A Helical Minibinder Against Ribosomal Silencing Factor RsfS

The starting design is a 65-residue minibinder of three helices. It rests its first two helices and the loop that follows them against the ribosomal silencing factor RsfS from Clostridia.

Target: MESNQNLAEEIGRLIDSKKGDDIVILDLRGISSVADYFVIASGNSDRQVVAIADHVEDELAKHGIYSKYKDGMKTGRWVVIDYHDILVHIFHKEERDYYNLERLWNDAKKIVLTVDSKGSIHYN

Starting binder: LAFFRALDAIREGQERGELTAADVTELWYSLRQNLRERGVDVDDATDEEADASLRAVMDDFRARQ

Computed backbone of the complex, before any changes:
């Protein structure tokens, strides 16, 4: 049985490979009806936000994994990619701080990802 | 952007104590879905389109209370 957590972690690795910052996975199972997990990250510019989003979709498509929906790509301020039980949120840093999903979901189980030089995920 | 002003209106309900974090998250998602159903890209929404979608999602939310 495949784990949606494993997919969320792979999305985190893909974001990191494109130099996305502050990558956080929120476990919302049992507390939100919107999704089981949020994957949240930042880009330093609207162009980087769009590039990260395209990279995630392109790489997952190579493995037959397709998003249901994506928006926010024209401005690159807050892109959402919907993978059914996982919502990927890629923010410009300004919008990340303003809409602060982590504070909104303060009681959610957080998986704060760091990716080392070998591509390994480390939980904080 | 009209879409972000609509998101802000929803956030203000939380700041007033009228909406929980779960409510805000659901409403922000519903707003995107409502605009999509109308064929409107969130980045292209006019004030009228964003306001219409906001009213629709808020009316639905209130009816469920």
């Amino acid at each position: 049985m495949e784990s949606n957590q494993n997919l969320a972690e792979e999305i985190g690795r893909l974001i990191d490979s494109k130099k996305g910052d502050d990558i956080v996975i929120l476990d919302l199972r049992g507390i939100s009806s919107v999704a089981d997990y949020f994957v949240i990250a930042s880009g330093n510019s609207d162009r980087q936000v769009v590039a990260i989003a395209d990279h995630v979709e392109d790489e997952l498509a190579k493995h037959g994994i397709y998003s249901k929906y994506k928006d926010g790509m024209k401005t690159g301020r807050w892109v959402v990619i919907d993978y059914h039980d996982i919502l990927v949120h890629i923010f410009h840093k300004e919008e990340r701080d303003y809409y602060n999903l982590e504070r909104l979901w303060n009681d959610a189980k957080k998986i704060v990802l760091t990716v080392d030089s070998k591509g390994s995920i480390h939980y904080n | 952007l009209a879409f972000f002003r609509a998101l802000d209106a929803i956030r203000e309900g939380q700041e007033r104590g009228e909406l929980t974090a779960a409510d805000v998250t659901e409403l922000w998602y519903s707003l995107r879905q409502n605009l999509r159903e109308r064929g409107v890209d969130v980045d292209d929404a006019t004030d009228e389109e964003a306001d219409a979608s906001l009213r629709a999602v808020m009316d639905d939310f209130r009816a469920r209370q």

On helix 1, binder F4 and L7 lie against target W78 and Y99, while D8 hydrogen bonds to target Y98 and Y99. Helix 2 runs from target L104 and W105 across a sheet bearing W78, V80 and D82, to Y69 and D71. Binder residues 41 to 44 meet the target loop around K74 and T75.

All structures and binding changes here are computed, not measured. Each mutant is built on and compared with the baseline, the best design so far.

As a result of F3Y+R32H+V40I, predicted affinity falls sharply. Binder R32, on helix 2, forms a salt bridge with target D71, which a shorter, mostly neutral histidine is unlikely to reproduce. Binder F3 and V40 have no lasting contact with the target. The mutant has no reliable modelled placement, so the cause cannot be traced.

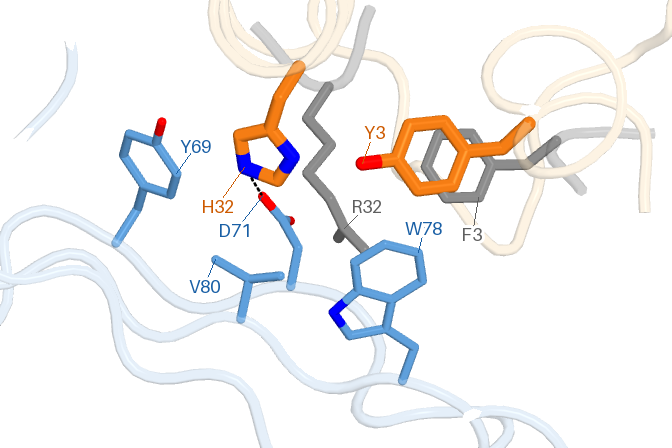
R32H and F3Y with target Y69, D71, W78 and V80; old side chains are gray, new ones orange and target residues blue. Here and below, any dashes link polar atoms that lie close in one sampled model; the discussion ignores those that don't recur across predictions.

The R32E+D43L mutant is predicted to be a badly impaired binder. Glutamate would bring a negative charge toward target D71. Leucine cannot make the hydrogen bonds that binder D43 forms with target T75 and the backbone of K74 and T75. Either could be responsible, but the complex is too uncertain to show which.

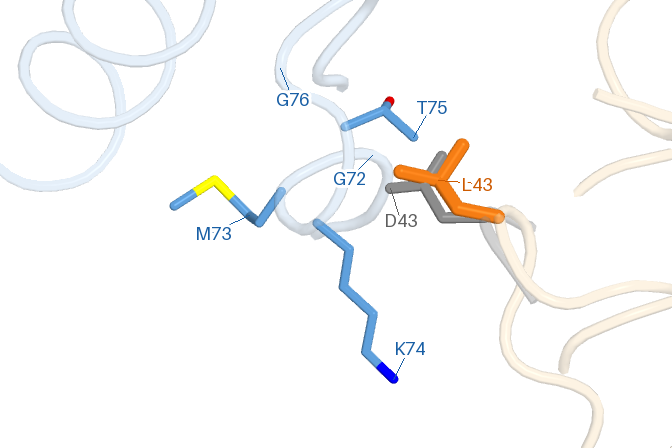
D43L, laid onto the baseline pose, with target residues G72 to G76.

With R11F+Q14H, the binder is expected to hold the target about as tightly as the baseline does. On helix 1, position 11 trades a hydrogen bond to the backbone of target Y98 for contact with Y99, and H14 settles against target L104, which glutamine only grazes. Binder W28 moves from target Y99 and L101 toward V80 and L87. The gains and losses may cancel, and the starting design remains the baseline.

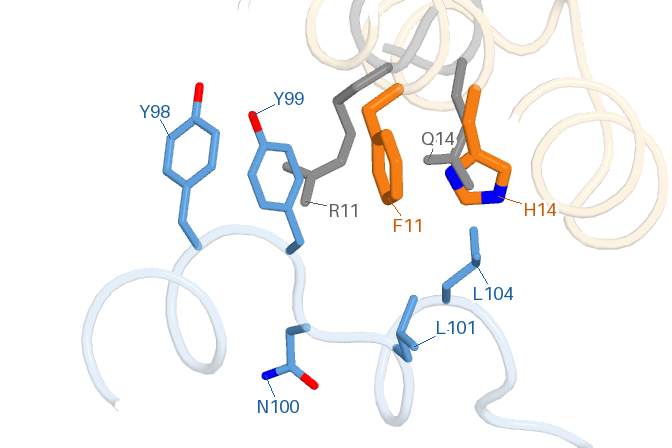
R11F and Q14H with target Y98, Y99, L101 and L104.

Against the baseline, W28Y+R36N+D43N ranks far lower for predicted binding. Binder Y28 and N36 keep the target neighbours of the residues they replace. Binder N43 still hydrogen bonds to target T75, but loses the backbone bonds to K74 and T75 and the contact with G72. Asparagine swaps one acceptor oxygen for a donor group, which may suit this loop poorly, although the other replacements could contribute.

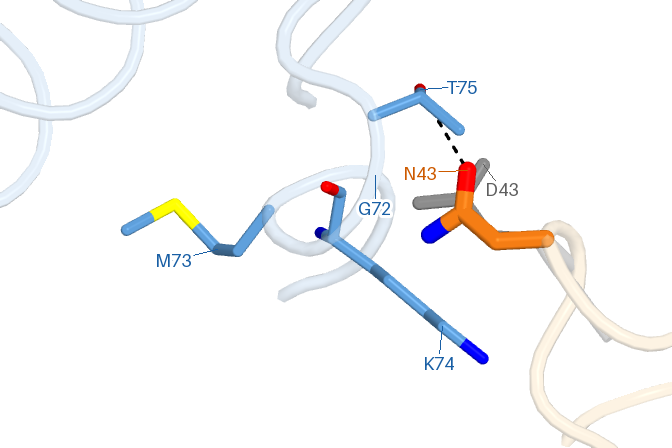
D43N with target G72, M73, K74 and T75.

For R11F+R32H, the computed verdict is a gain. Binder F11 again lies against target Y99 and W28 again shifts toward V80, while binder Q14 and A21 gain contact with target L104 and W105 respectively. Binder H32 gives up the salt bridge and the contact with V80, but hydrogen bonds to target D71. Closer nonpolar contact, with D71 still partnered, is a plausible explanation. Both replacements have appeared before in other company without a gain, so neither earns the credit alone. This mutant becomes the baseline.

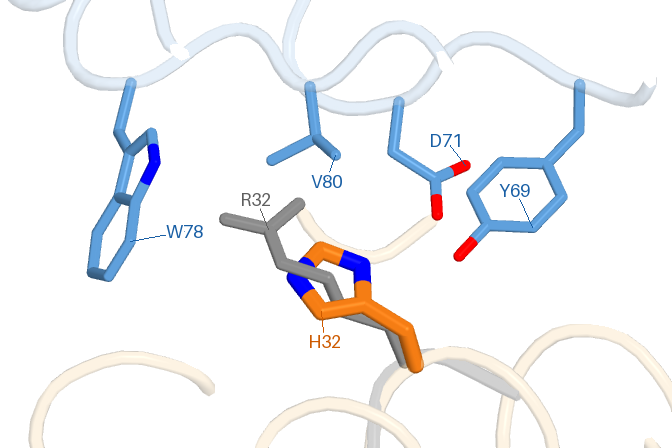
R32H with target Y69, D71, W78 and V80.

With E15R+T20D+H32V, modelled binding weakens greatly. Valine cannot hydrogen bond to target D71 and hardly reaches it. Binder R15 only brushes target Y98, and D20 stays clear of the target. Hydrogen bonds from binder D8 to target Y98 and from binder Q33 to target Y69 also disappear. Removing a polar partner from D71 is the most direct explanation, though it is not isolated.

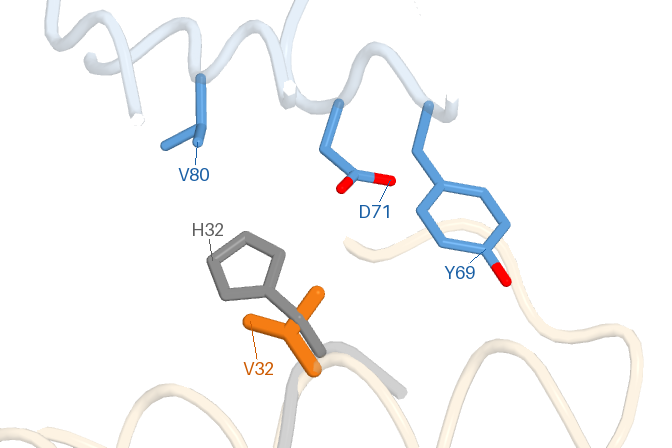
H32V with target Y69, D71 and V80.

D8S+E26S+D43E brings a steep drop in predicted affinity. No dependable pose emerges, so only the old contacts offer guidance. Serine may be too short to bridge target Y98 and Y99 as binder D8 does. Glutamate keeps the charge of binder D43 but carries it one carbon farther, perhaps past its partners in the target loop. Binder E26 has little contact to lose.

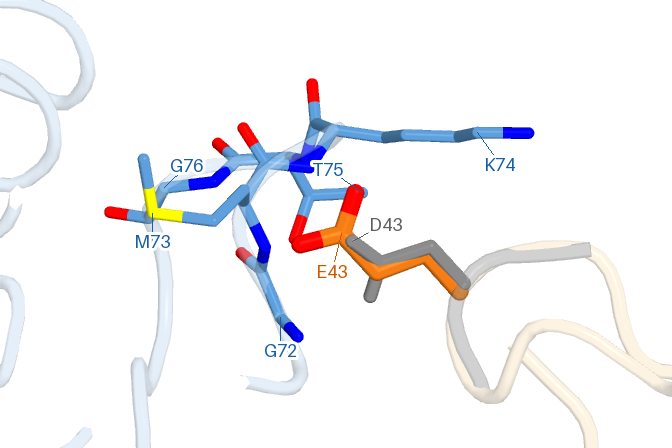
D43E, laid onto the baseline pose, with target residues G72 to G76.

The V24M+T25F mutant is computed to be a much poorer binder. On helix 2, V24 touches target L104, while T25 fits among target V34, F38 and W105 and hydrogen bonds to the tryptophan. Phenylalanine removes that hydroxyl, and both replacements add bulk. Crowding is a reasonable guess, but the mutant's placement is too uncertain to confirm it.

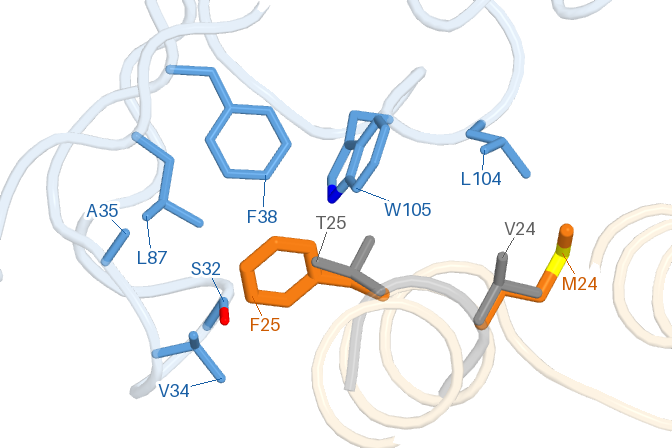
T25F and V24M with target S32, V34, A35, F38, L87, L104 and W105.

T25L+E26Y+W28T is expected to bind far more loosely than the baseline. Binder L25 reaches target L28, F38 and W105 but cannot keep the hydrogen bond, and binder Y26 leans on target V34. In the baseline, binder W28 covers target W78, V80, L87 and H89; threonine reaches only W78. The new contacts apparently cannot repay the loss of the large ring and the hydrogen bond.

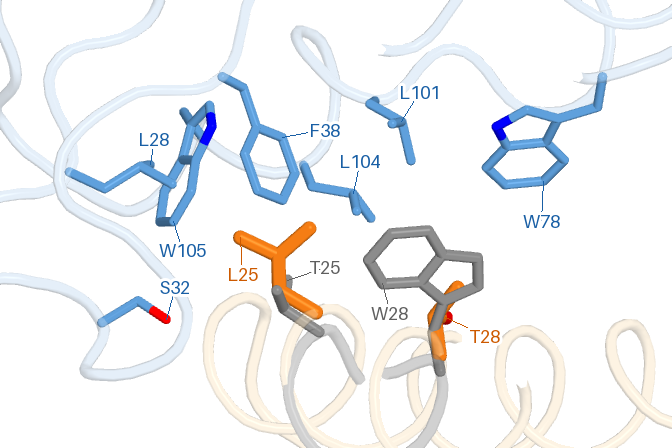
T25L and W28T with target L28, S32, F38, W78, L101, L104 and W105.

F11M+E26P+D44H falls far below the baseline in predicted binding. Methionine removes the binder ring beside target Y99, and histidine removes the charge that pairs binder D44 with target K74. Proline, lacking a backbone amide hydrogen, may also distort helix 2. With no trustworthy model of the complex, these effects cannot be separated.

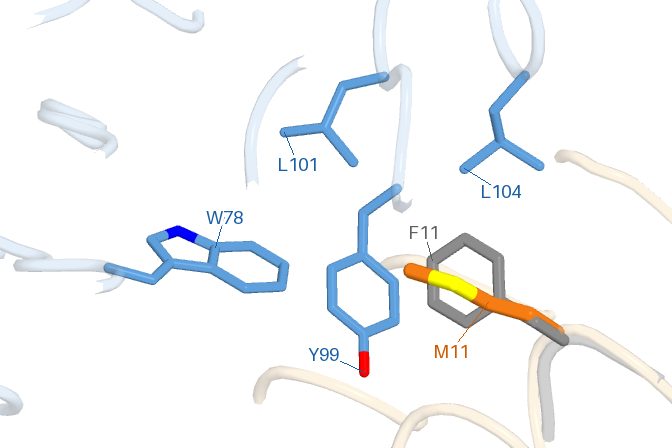
F11M, laid onto the baseline pose, with target W78, Y99, L101 and L104.

The computed verdict on F11Y+R36F is a heavy loss. Binder Y11 stays against target Y99 and adds a hydrogen bond to its backbone, but binder D8 loses its hold on target Y98. Binder F36 still touches target Y69, yet cannot form the salt bridge that R36 makes with D71 in the baseline. Binder D41 now lies close to target D71, so the arginine may have been buffering neighbouring negative charges.

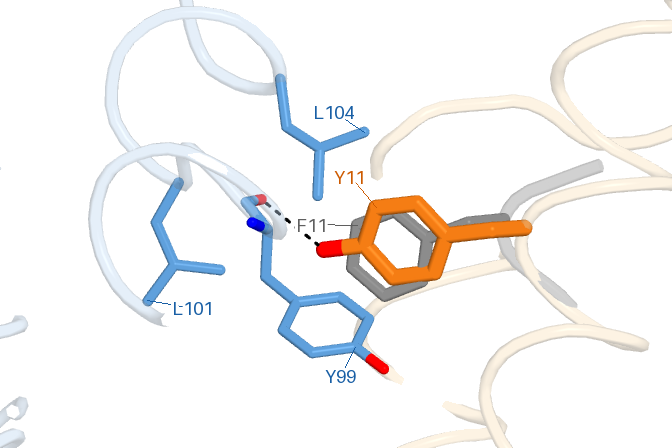
F11Y with target Y99, L101 and L104.

With F11R+H32L+F61W, predicted binding weakens severely. Binder R11 hydrogen bonds to the backbone of target Y99 and touches L104. Binder L32 loses the bond to target D71 and only skims Y69 and V80, while W61, on helix 3, makes no lasting target contact. Helix 1 also rearranges, with binder F4 leaving target R77 and L7 leaving Y99. As with valine, a nonpolar residue at position 32 seems a poor match for D71.

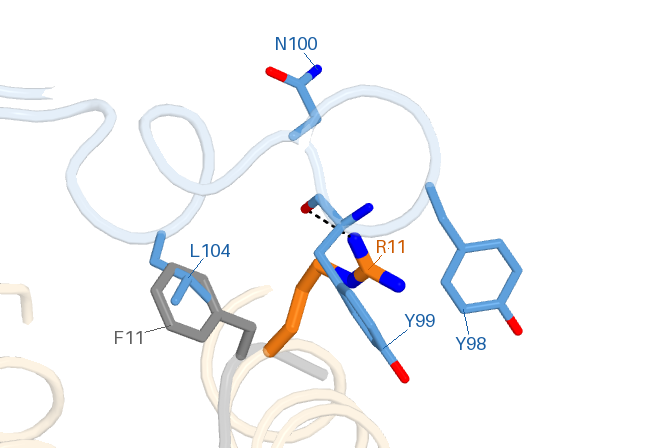
F11R, with the old binder laid onto the new pose, beside target Y98, Y99, N100 and L104.

As a result of Q14H+T20D+F61W, predicted affinity increases. Binder H14 lies against target L104, as glutamine already does, and neither D20 nor W61 has steady contact with the target. The contacts therefore do not explain the gain. An aspartate just before helix 2 could cap it, and tryptophan might firm up the binder's own fold, but both ideas are conjecture. All three replacements pass into the new baseline.

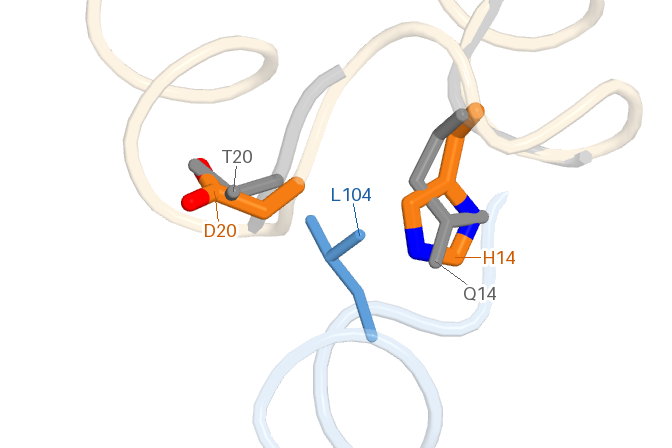
Q14H and T20D with target L104.

E26F+D43Q is predicted to impair the binder severely. Binder F26 stays at the fringe, near target S33 and V34. Binder Q43 keeps a hydrogen bond to target T75 and finds the backbone of W78, but loses the backbone bonds to K74 and T75. Binder D41 also ends up near the like charge of target D71. The target loop appears to prefer both the length and the charge of aspartate.

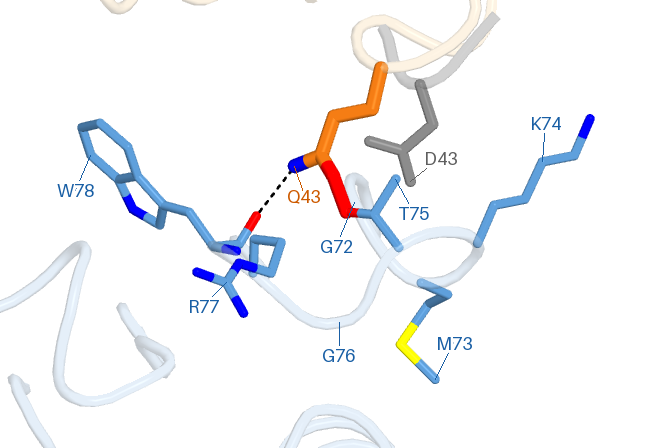
D43Q with target residues G72 to W78.

F11Y+Y29H is expected to bind more loosely than the baseline. Binder Y29, on helix 2, spans target V34, Y69 and L87 and hydrogen bonds to D82; the shorter histidine retains only V34. Binder Y11 again bonds to the backbone of target Y99, and binder D8 again loses Y98. That repetition suggests the added hydroxyl gains one bond at the expense of another.

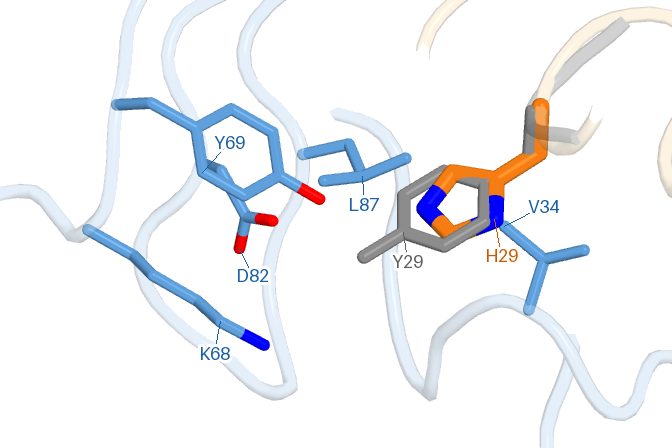
Y29H with target V34, K68, Y69, D82 and L87.

Measured against the baseline in the model, L1W+F4K+R36Y ranks far lower for binding. Binder W1 loses the contact that leucine makes with target T75. Binder F4 nestles among target R77, W78, E95 and Y99, whereas lysine leaves this site to hydrogen bond with Y98. Binder Y36 keeps target Y69 but loses the salt bridge to D71. The vacated aromatic site and the missing charge probably both matter.

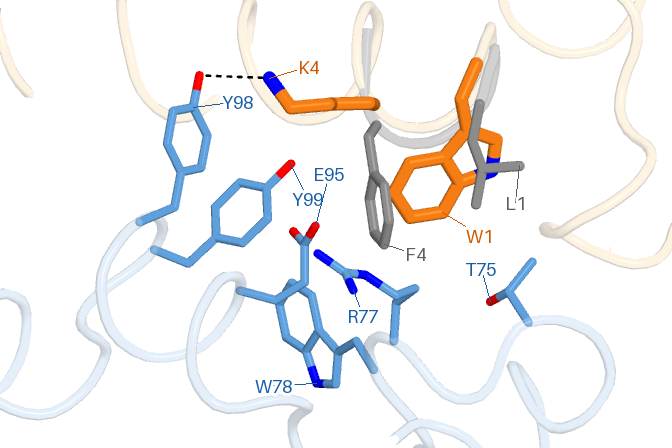
F4K and L1W with target T75, R77, W78, E95, Y98 and Y99.

The best design overall carries R11F+Q14H+T20D+R32H+F61W. It has a confidently modelled interface and is predicted to bind far better than the starting design.

Final binder: LAFFRALDAIFEGHERGELDAADVTELWYSLHQNLRERGVDVDDATDEEADASLRAVMDDWRARQ

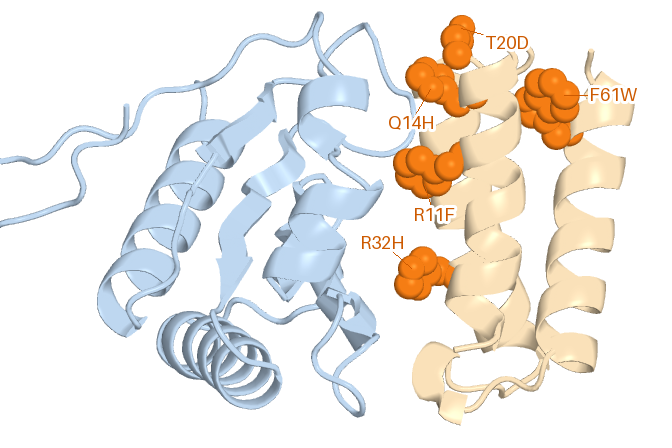
The whole final complex, with the target pale blue, the binder pale orange and side chains that differ from the start as orange spheres.

Because every mutant combines replacements, the preferences of single positions are inferences. On the target's aromatic and nonpolar surface, the predictions favor large rings: binder F4 beside target W78 and Y99, F11 against Y99, W28 over W78, V80 and L87, and Y29 reaching D82 with its hydroxyl. Near target W105 they favor a small hydrogen-bonding residue, binder T25.

At the polar edges, they favor binder D8 for target Y98 and Y99, and D43 and D44 for the target loop at K74 and T75. Target D71 is best served by a hydrogen-bonding residue at binder position 32, histidine in the best design, together with a positive charge at 36. Binder H14, D20 and W61 are favored as a set, for reasons the contacts leave open.

The predictions argue against nonpolar or acidic residues at binder position 32, loss of the charge at 36, bulk at 25, smaller side chains at 28 or 29, lysine at 4 and tyrosine at 11. They also argue against replacing D43, even with its closest chemical relatives.